User: The target is the flagellar protein FliT from Jeotgalibaca: MDERIIRIKEMQKMTANWDGSAAQAQEVISHLKPLVVYLSTMEAVPYSPEEALLLQAIITKQQEMIAVLKVAKAEVATEMRAMNKKEALVKNYLYPRKQPTFVNHHL
The starting nanobody, numbered sequentially along its chain, is: EVQLVESGGGLVQAGDSLRLSCTASGRTLGNFIVAWFRQAPGKEREFVSVIIPVVGTTDYADSVRGRFSISADSAKNTVYLQMNSLKPEDTAVYYCAVDPNLLLLGPDKEDRYDHWGQGTQVTVSS

Predicted structure:
């Protein structure tokens, strides 16, 4: 049994089971990533008609998931700007004197 | 290993059409996401269009949508960019690039593409 089509079928199942939510879309895409990377290291031959049909379904669902994520990211960014402003006001009220801060080294 | 050769560039007048080709060797383009980028003098490279040949899915930058059309010919292992209603601001070196990863996250991001052609010059005079 060809391992490539088994992986494509796993990917199709993941996308078909998406509930339409942004939260699950992010989860599905994160679980798809390692499968797509693994798939890209395996194939040296053209996709079969059966594989192409499954990939079409997967790609269509990815488009839908990305569209939902774009809307959700715009909403979260707006909320985070509002929350950052609110947090700054609360922090100044509760802790009026200057406090030391440490900045972590980040790669 | 995949190698890409762009062709079909040249000097044309504003309003003219031109068709670019990106021909691959070593591997089939049907296994990749394939994109066109362009770089005008003194500017950063920008996304133009993308196709997933195995399924025929396409997308375009807003600046070219409705004027440019991307397509694939699997028999020739070639992706085409049909450029209609050309403008002087379309003047650039055009590059094709490929990524075997078929996720659609950020197809417009140049850093996801590991394999690039050498480019073909398009010059549109007014």
């Amino acid at each position: 049994m060809d391992e490539r089509i088994i992986r494509i079928k796993e990917m199709q199942k993941m996308t078909a089971n998406w509930d339409g939510s942004a939260a699950q879309a992010q989860e599905v895409i994160s679980h798809l990533k390692p499968l797509v990377v693994y798939l890209s290291t395996m194939e040296a031959v053209p996709y079969s008609p059966e594989e192409a049909l499954l990939l079409q379904a997967i790609i269509t669902k990815q488009q839908e998931m990305i569209a939902v994520l774009k809307v959700a990211k715009a909403e979260v960014a707006t909320e985070m700007r509002a929350m950052n402003k609110k947090e700054a006001l609360v922090k100044n009220y509760l802790y009026p004197r200057k406090q030391p801060t440490f900045v972590n080294h980040h790669l | 290993e995949v190698q890409l050769v762009e062709s079909g560039g040249g000097l044309v007048q504003a309003g003219d059409s031109l068709r670019l080709s990106c021909t691959a060797s070593g591997r089939t383009l049907g296994n990749f996401i394939v994109a066109w980028f362009r770089q005008a003098p003194g500017k950063e490279r920008e996304f133009v269009s993308v196709i997933i040949p195995v399924v025929g899915t396409t997308d375009y930058a807003d600046s070219v949508r409705g004027r440019f059309s991307i397509s694939a010919d699997s028999a020739k292992n070639t992706v085409y960019l049909q450029m209609n209603s050309l403008k002087p601001e379309d003047t650039a070196v055009y590059y094709c690039a490929v990524d075997p990863n078929l996720l659609l996250l950020g197809p417009d991001k140049e850093d996801r593409y590991d394999h690039w052609g050498q480019g073909t010059q398009v010059t549109v005079s007014s």

Model: Every structure and binding outcome here is a prediction, with no experimental measurement behind it.

User: Assume D99T and L103F are introduced into the binder's CDR3. Is binding to the target predicted to drop?

Model: No, it's predicted to rise. L103 rests only on the target's V36. In a shifted pose, F103 lies against the target's L32, L35, V36, I58 and I59, and its backbone hydrogen-bonds to Q62. Binder R27 and F32 also reach the target's E43, while V55, T57 and L102 give up some packing.

A large aromatic ring plausibly fills this hydrophobic patch between helices better than leucine. Position 99 has no steady contact either way, but the edits come together, so neither can take sole credit. This mutant becomes the baseline.

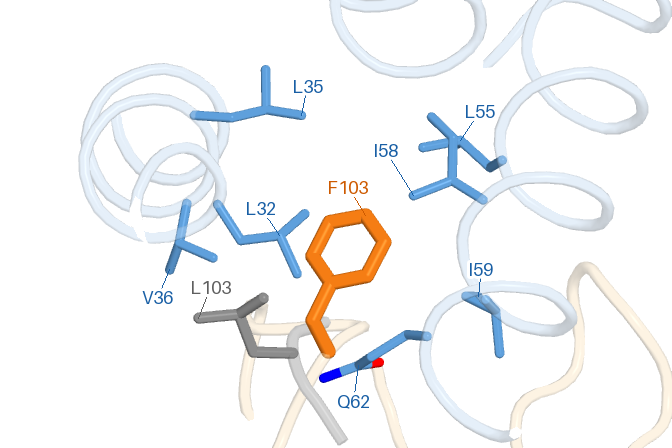
L103F, with the old side chain in gray, the new one in orange, and target residues including L32, V36, I58, I59 and Q62 in blue. Dashes in these pictures mark polar contacts in a single prediction; the text follows the consensus of the predictions, so the two can differ.

User: Do T28A and G106K bring about stronger binding than the baseline's?

Model: No, predicted binding weakens. In CDR1, T28 sits against the target's P46, and the smaller alanine loses that contact. CDR3 position 106 makes no steady contact as glycine or lysine. The lost packing may explain the drop, though replacing glycine could also constrain the loop. Both edits are dropped.

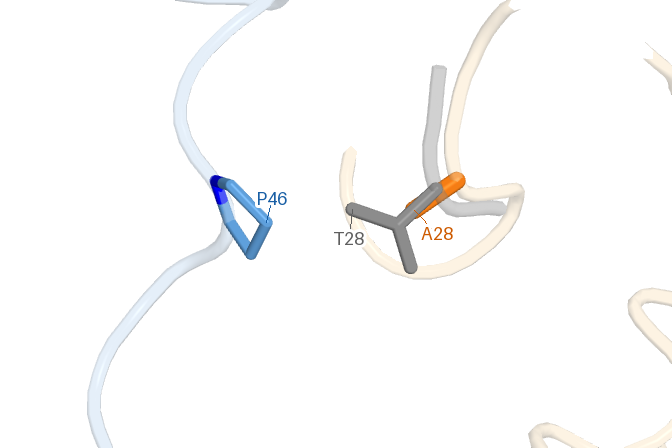
T28A beside the target's P46.

User: Can N31Q with F32Y, both in CDR1, be regarded as beneficial for engaging the target?

Model: No, the pair is predicted to be strongly detrimental. N31 hydrogen-bonds to the backbone of the target's V45 and lies against Y47. The longer glutamine keeps the bond but trades Y47 for A44, and Y32 lacks the contact F32 has with the target's E43. The pose moves, with binder R27 leaving E43 and F103 exchanging the target's L32 and L35 for M11. This mutant alone can't show which edit is responsible. The baseline stays.

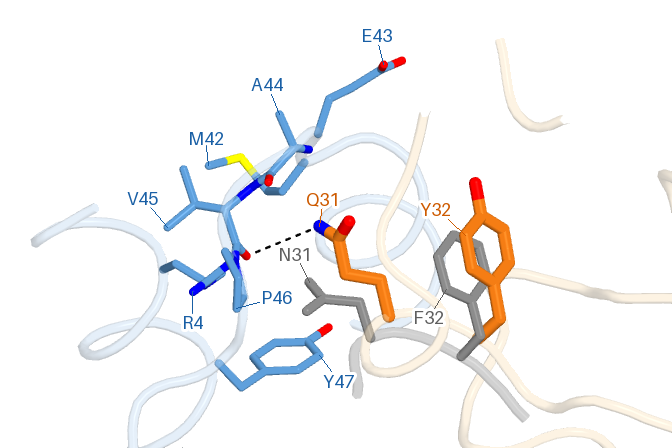
N31Q and F32Y near the target's E43, A44, V45 and Y47.

User: Would N31D tighten or loosen the grip on the target?

Model: Loosen it sharply, by prediction. No reliable pose emerges, so there are no new contacts to compare. Aspartate is about the size of asparagine, but it cannot donate a hydrogen bond as the amide can, and it brings negative charge near the target's E43. Either could spoil the hold on the target's V45 backbone. N31 is kept.

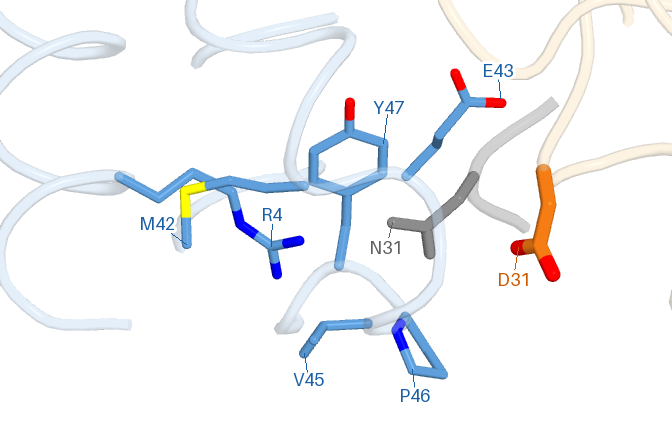
N31D with the target's E43, V45, P46 and Y47.

User: Does the D108Y mutant bind the target more tightly than the baseline?

Model: No, predicted binding is much weaker. D108 in CDR3 only grazes the target's N104 and H106, while tyrosine finds no steady partner and the pose shifts. Such faint contacts don't explain so large a loss; the aspartate may help shape its own loop. The edit is dropped.

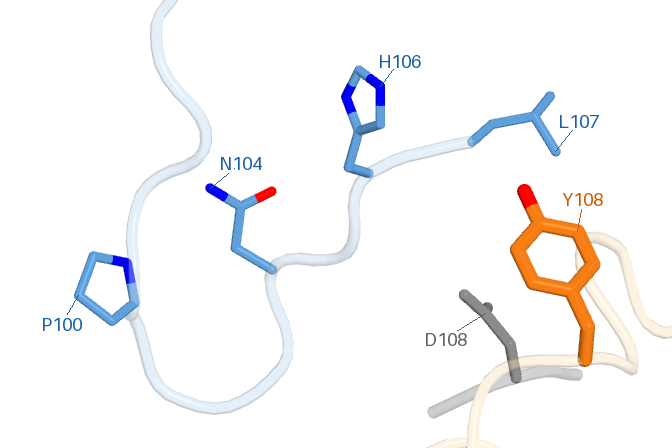
D108Y with the target's P100, N104, H106 and L107.

User: Assume F32Y and P100R are introduced together. Is binding predicted to drop?

Model: Yes, it's predicted to drop steeply. P100 in CDR3 nestles against the target's S40 and E43. Arginine keeps S40 and hydrogen-bonds to the backbone of S40 and M42, but neither it nor binder Y32 holds E43. The new bonds apparently don't make up for what is lost, perhaps including proline's stiffening of the loop. The baseline is unchanged.

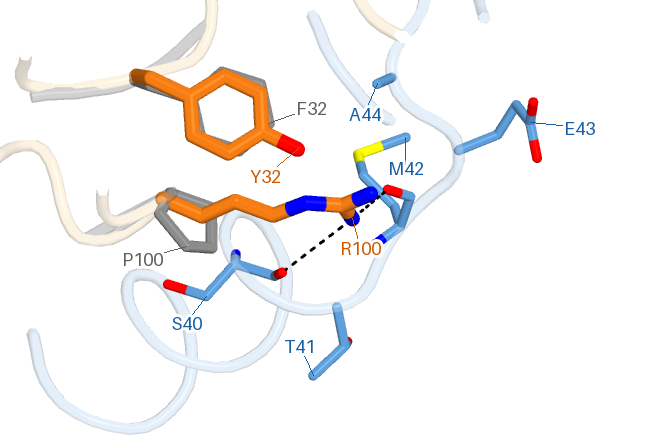
P100R and F32Y near the target's S40, M42 and E43.

User: Do N101Y and K109H, both in CDR3, bring about stronger binding?

Model: No, predicted binding weakens greatly. N101 touches the target's V36, and tyrosine extends that to S40. K109 has no steady contact, and histidine merely brushes the target's R97. The pose shifts, bringing binder F103 onto the target's L55. These added contacts don't account for the loss, and the two edits can't be separated. Neither is kept.

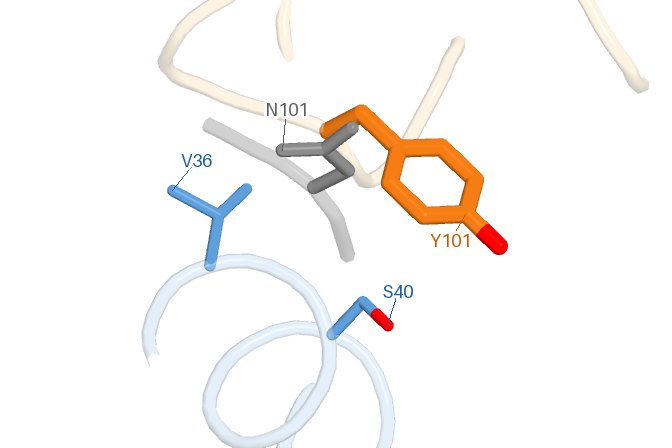
N101Y beside the target's V36 and S40.

User: Can F32Y on its own be regarded as beneficial?

Model: Yes, it is predicted to be beneficial. Tyrosine keeps phenylalanine's packing against the target's E43 and adds a hydrogen bond to it, as suits a hydroxyl beside a carboxylate. This suggests that the earlier mutants containing F32Y suffer from N31Q and P100R, either directly or because those edits keep the tyrosine off E43. F32Y joins the baseline.

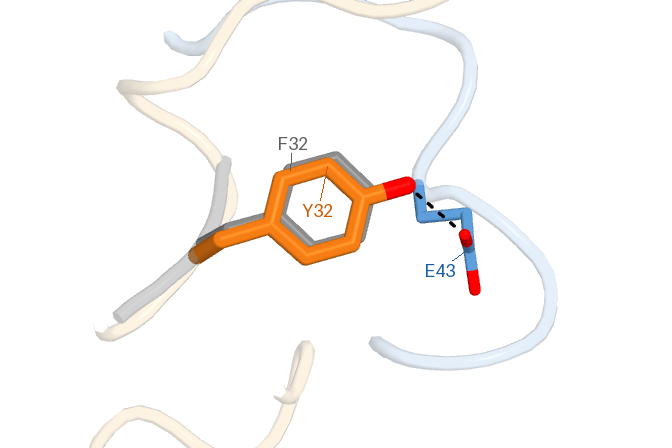
F32Y beside the target's E43.

User: Would P100I tighten or loosen the grip?

Model: Loosen it, in the prediction. In this baseline P100 lies against the target's E43, and isoleucine touches both E43 and S40. The pose shifts, and binder N31 adds hydrogen bonds to the backbone of the target's E43 and Y47. Both replacements at position 100 add contacts yet fare worse, so proline may matter chiefly for the shape it gives CDR3. It stays.

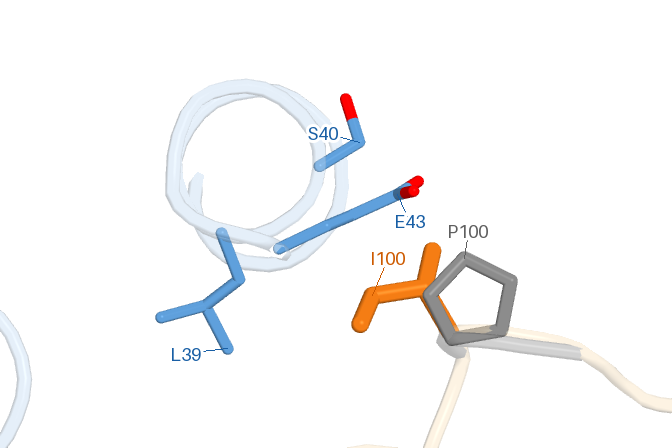
P100I with the target's L39, S40 and E43.

User: Does the mutant with G30R and L102V bind more tightly than the baseline?

Model: No, binding is predicted to be far weaker. L102 in CDR3 leans on the target's Y47, whereas the shorter valine only skims L55 and I59. In CDR1, G30 hardly touches the target's Y47, and arginine adds just a faint contact with A52. As the pose moves, binder P100 loses E43, although N31 gains bonds to the target's backbone and V54 reaches Y47. Valine's shorter reach or arginine's bulk could be responsible. Both edits are dropped.

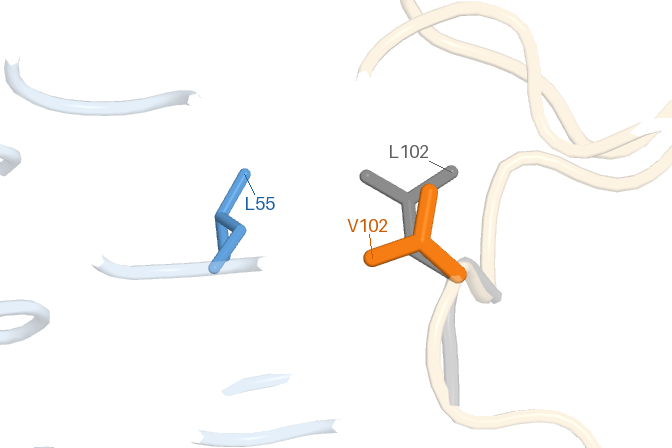
L102V near the target's L55, with the old binder laid onto the new pose.

User: Assume R27Y is introduced in CDR1. Is binding predicted to drop?

Model: Yes, a large drop is predicted. R27 lies along the target's E43 and A44, its positive charge well suited to the glutamate. Tyrosine holds neither, and in the shifted pose binder Y32 and P100 also lose their packing on E43. New hydrogen bonds from binder T28 and N31 to the target's backbone don't compensate. Arginine seems to anchor the group around E43, and it is kept.

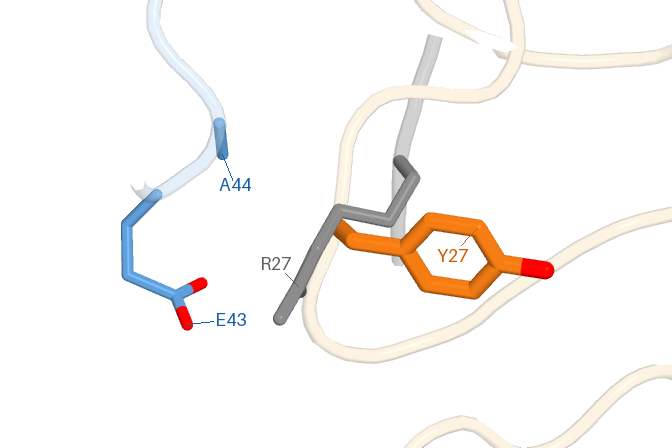
R27Y beside the target's E43 and A44.

User: Do I33M and V55D bring about stronger binding than the baseline's?

Model: Yes, stronger binding is predicted. In CDR2, D55 touches the target's Q56 and I59 just as valine does, and CDR1 position 33 has no steady contact before or after. The changes appear nearby: binder V54 gains a backbone hydrogen bond to the target's Q56, and binder T57 bonds to Q63. Meanwhile, binder L102 leaves the target's Y47 and F103 leaves L35.

Aspartate may settle CDR2 against the glutamines of this helix, or methionine may adjust the loops from behind. Neither edit is isolated, and both enter the baseline.

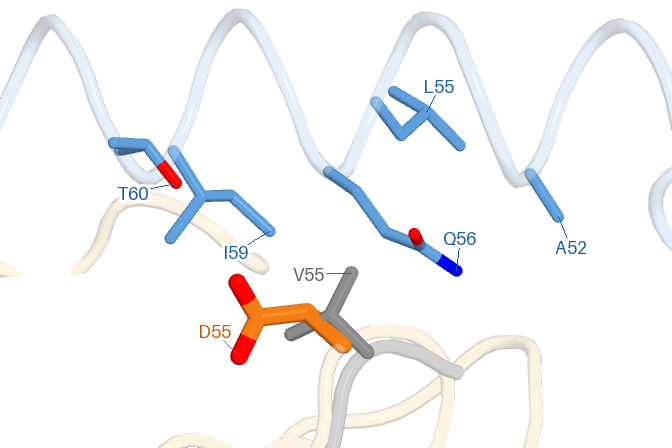
V55D among target residues including A52, Q56, I59 and T60.

User: Can L104E in CDR3 be regarded as beneficial?

Model: No, it is predicted to be inconsequential. Neither leucine nor glutamate makes steady contact with the target here, which probably explains why such a large change in chemistry is tolerated. The baseline keeps L104.

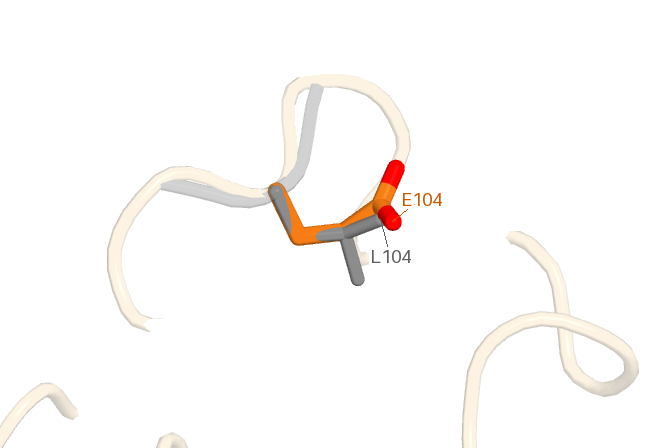
L104E, with no target residue close enough to be drawn.

User: Would G30N tighten or loosen the grip?

Model: Neither, going by the prediction. Like glycine, asparagine only brushes the target's Y47. The neighboring binder N31 gains a hydrogen bond to the backbone of the target's E43, without a clear benefit. The edit is not carried forward.

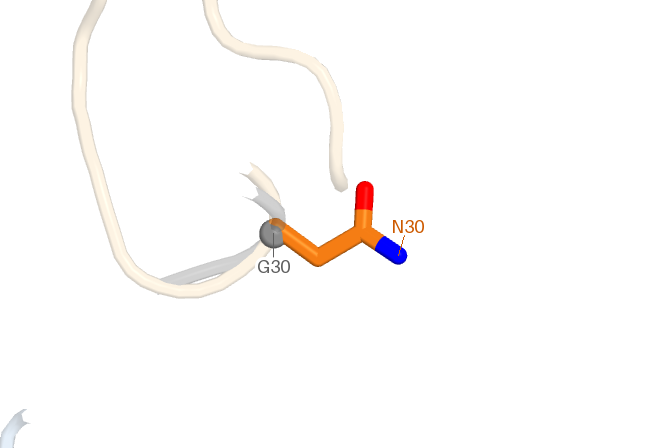
G30N, with no target residue near enough to show.

User: Does the mutant with Y32I and F103L bind more tightly than the baseline?

Model: No, predicted binding is much weaker, and no dependable pose is found. In the baseline, Y32 hydrogen-bonds to the target's E43, while F103 sits among the target's L32, V36, L55, I58, I59 and Q62. Isoleucine has no hydroxyl to offer, and leucine covers less surface than phenylalanine. Both main anchors are probably weakened, though their shares are unknown. The aromatic residues stay.

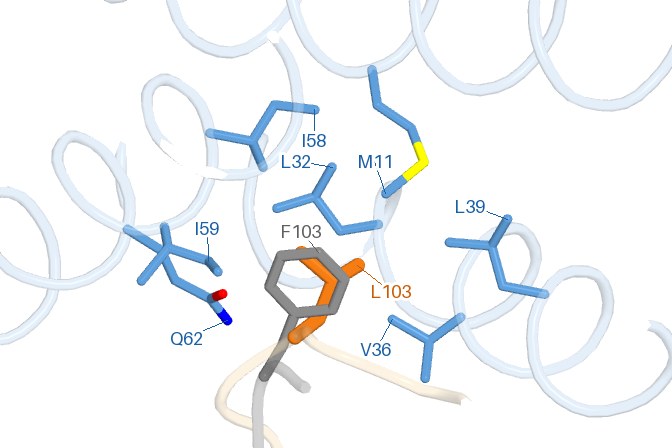
F103L amid target residues including L32, V36, I58, I59 and Q62.

User: Assume D114T is introduced in CDR3. Is binding predicted to drop?

Model: Yes, it's predicted to fall sharply. Neither residue has a steady contact with the target, and the only loss is between binder T28 and the target's P46. That hardly explains the size of the drop. Aspartate may support the binder's loops from within, and it is retained.

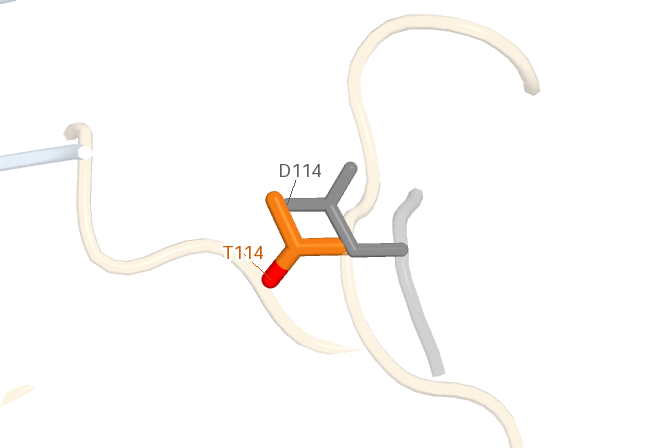
D114T, with no target residue close enough to be drawn.

User: Do G30N and L104E together bring about stronger binding?

Model: No, predicted binding about matches the baseline, as it does for each edit alone. N30 still grazes the target's Y47, E104 has no steady partner, and binder N31 again bonds to the backbone of the target's E43. Neither edit is adopted.

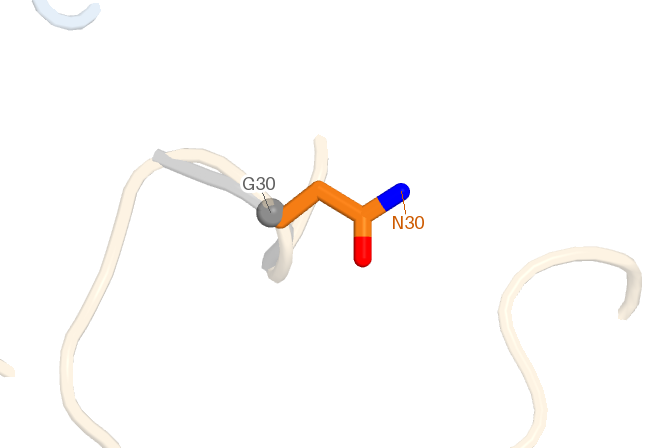
G30N in the double mutant, with no target residue near enough to show.

User: Which design is best overall?

Model: The baseline carrying F32Y, I33M, V55D, D99T and L103F. It has a confidently modelled interface and is predicted to bind far better than the starting nanobody. Its sequence is: EVQLVESGGGLVQAGDSLRLSCTASGRTLGNYMVAWFRQAPGKEREFVSVIIPVDGTTDYADSVRGRFSISADSAKNTVYLQMNSLKPEDTAVYYCAVTPNLFLLGPDKEDRYDHWGQGTQVTVSS

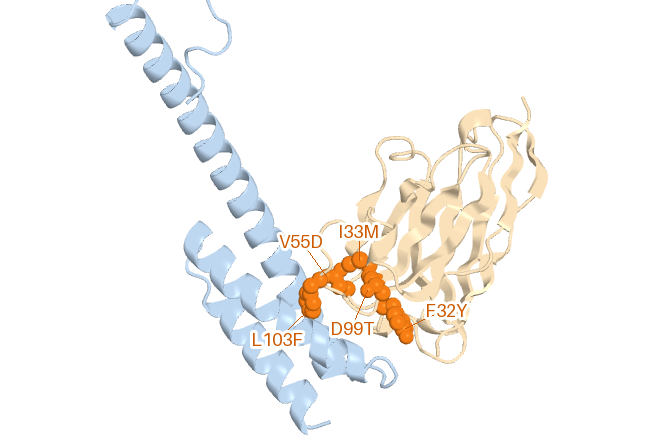
The final complex, with the target in pale blue, the binder in pale orange, and side chains that differ from the start as orange spheres.

User: What does this target want from a binder?

Model: The predictions favor two anchors. One is a large hydrophobic ring at binder position 103, where phenylalanine fills the patch around the target's L32, V36, L55, I58 and I59 and bonds through its backbone to Q62. Binder N101 and L105 flank it, on the target's V36 and I66.

The other grips the target's loop from E43 to Y47. It favors a positive charge at binder position 27, where arginine forms a salt bridge with E43, a tyrosine hydroxyl at 32 for the same glutamate, and a short neutral amide at 31 for the V45 backbone. Binder T28 rests on the target's P46, and binder P100 on S40 and E43. CDR2 adds support, with I52 and D55 against the target's I59 and hydrogen bonds from V54 and T57 to the target's Q56 and Q63.

The predictions argue against an acid at binder position 31, losing R27 or P100, and shrinking both aromatic anchors. Binder positions 30 and 104 tolerate asparagine and glutamate, respectively, but little contact doesn't make a position safe to edit: D108 and D114 are both best kept.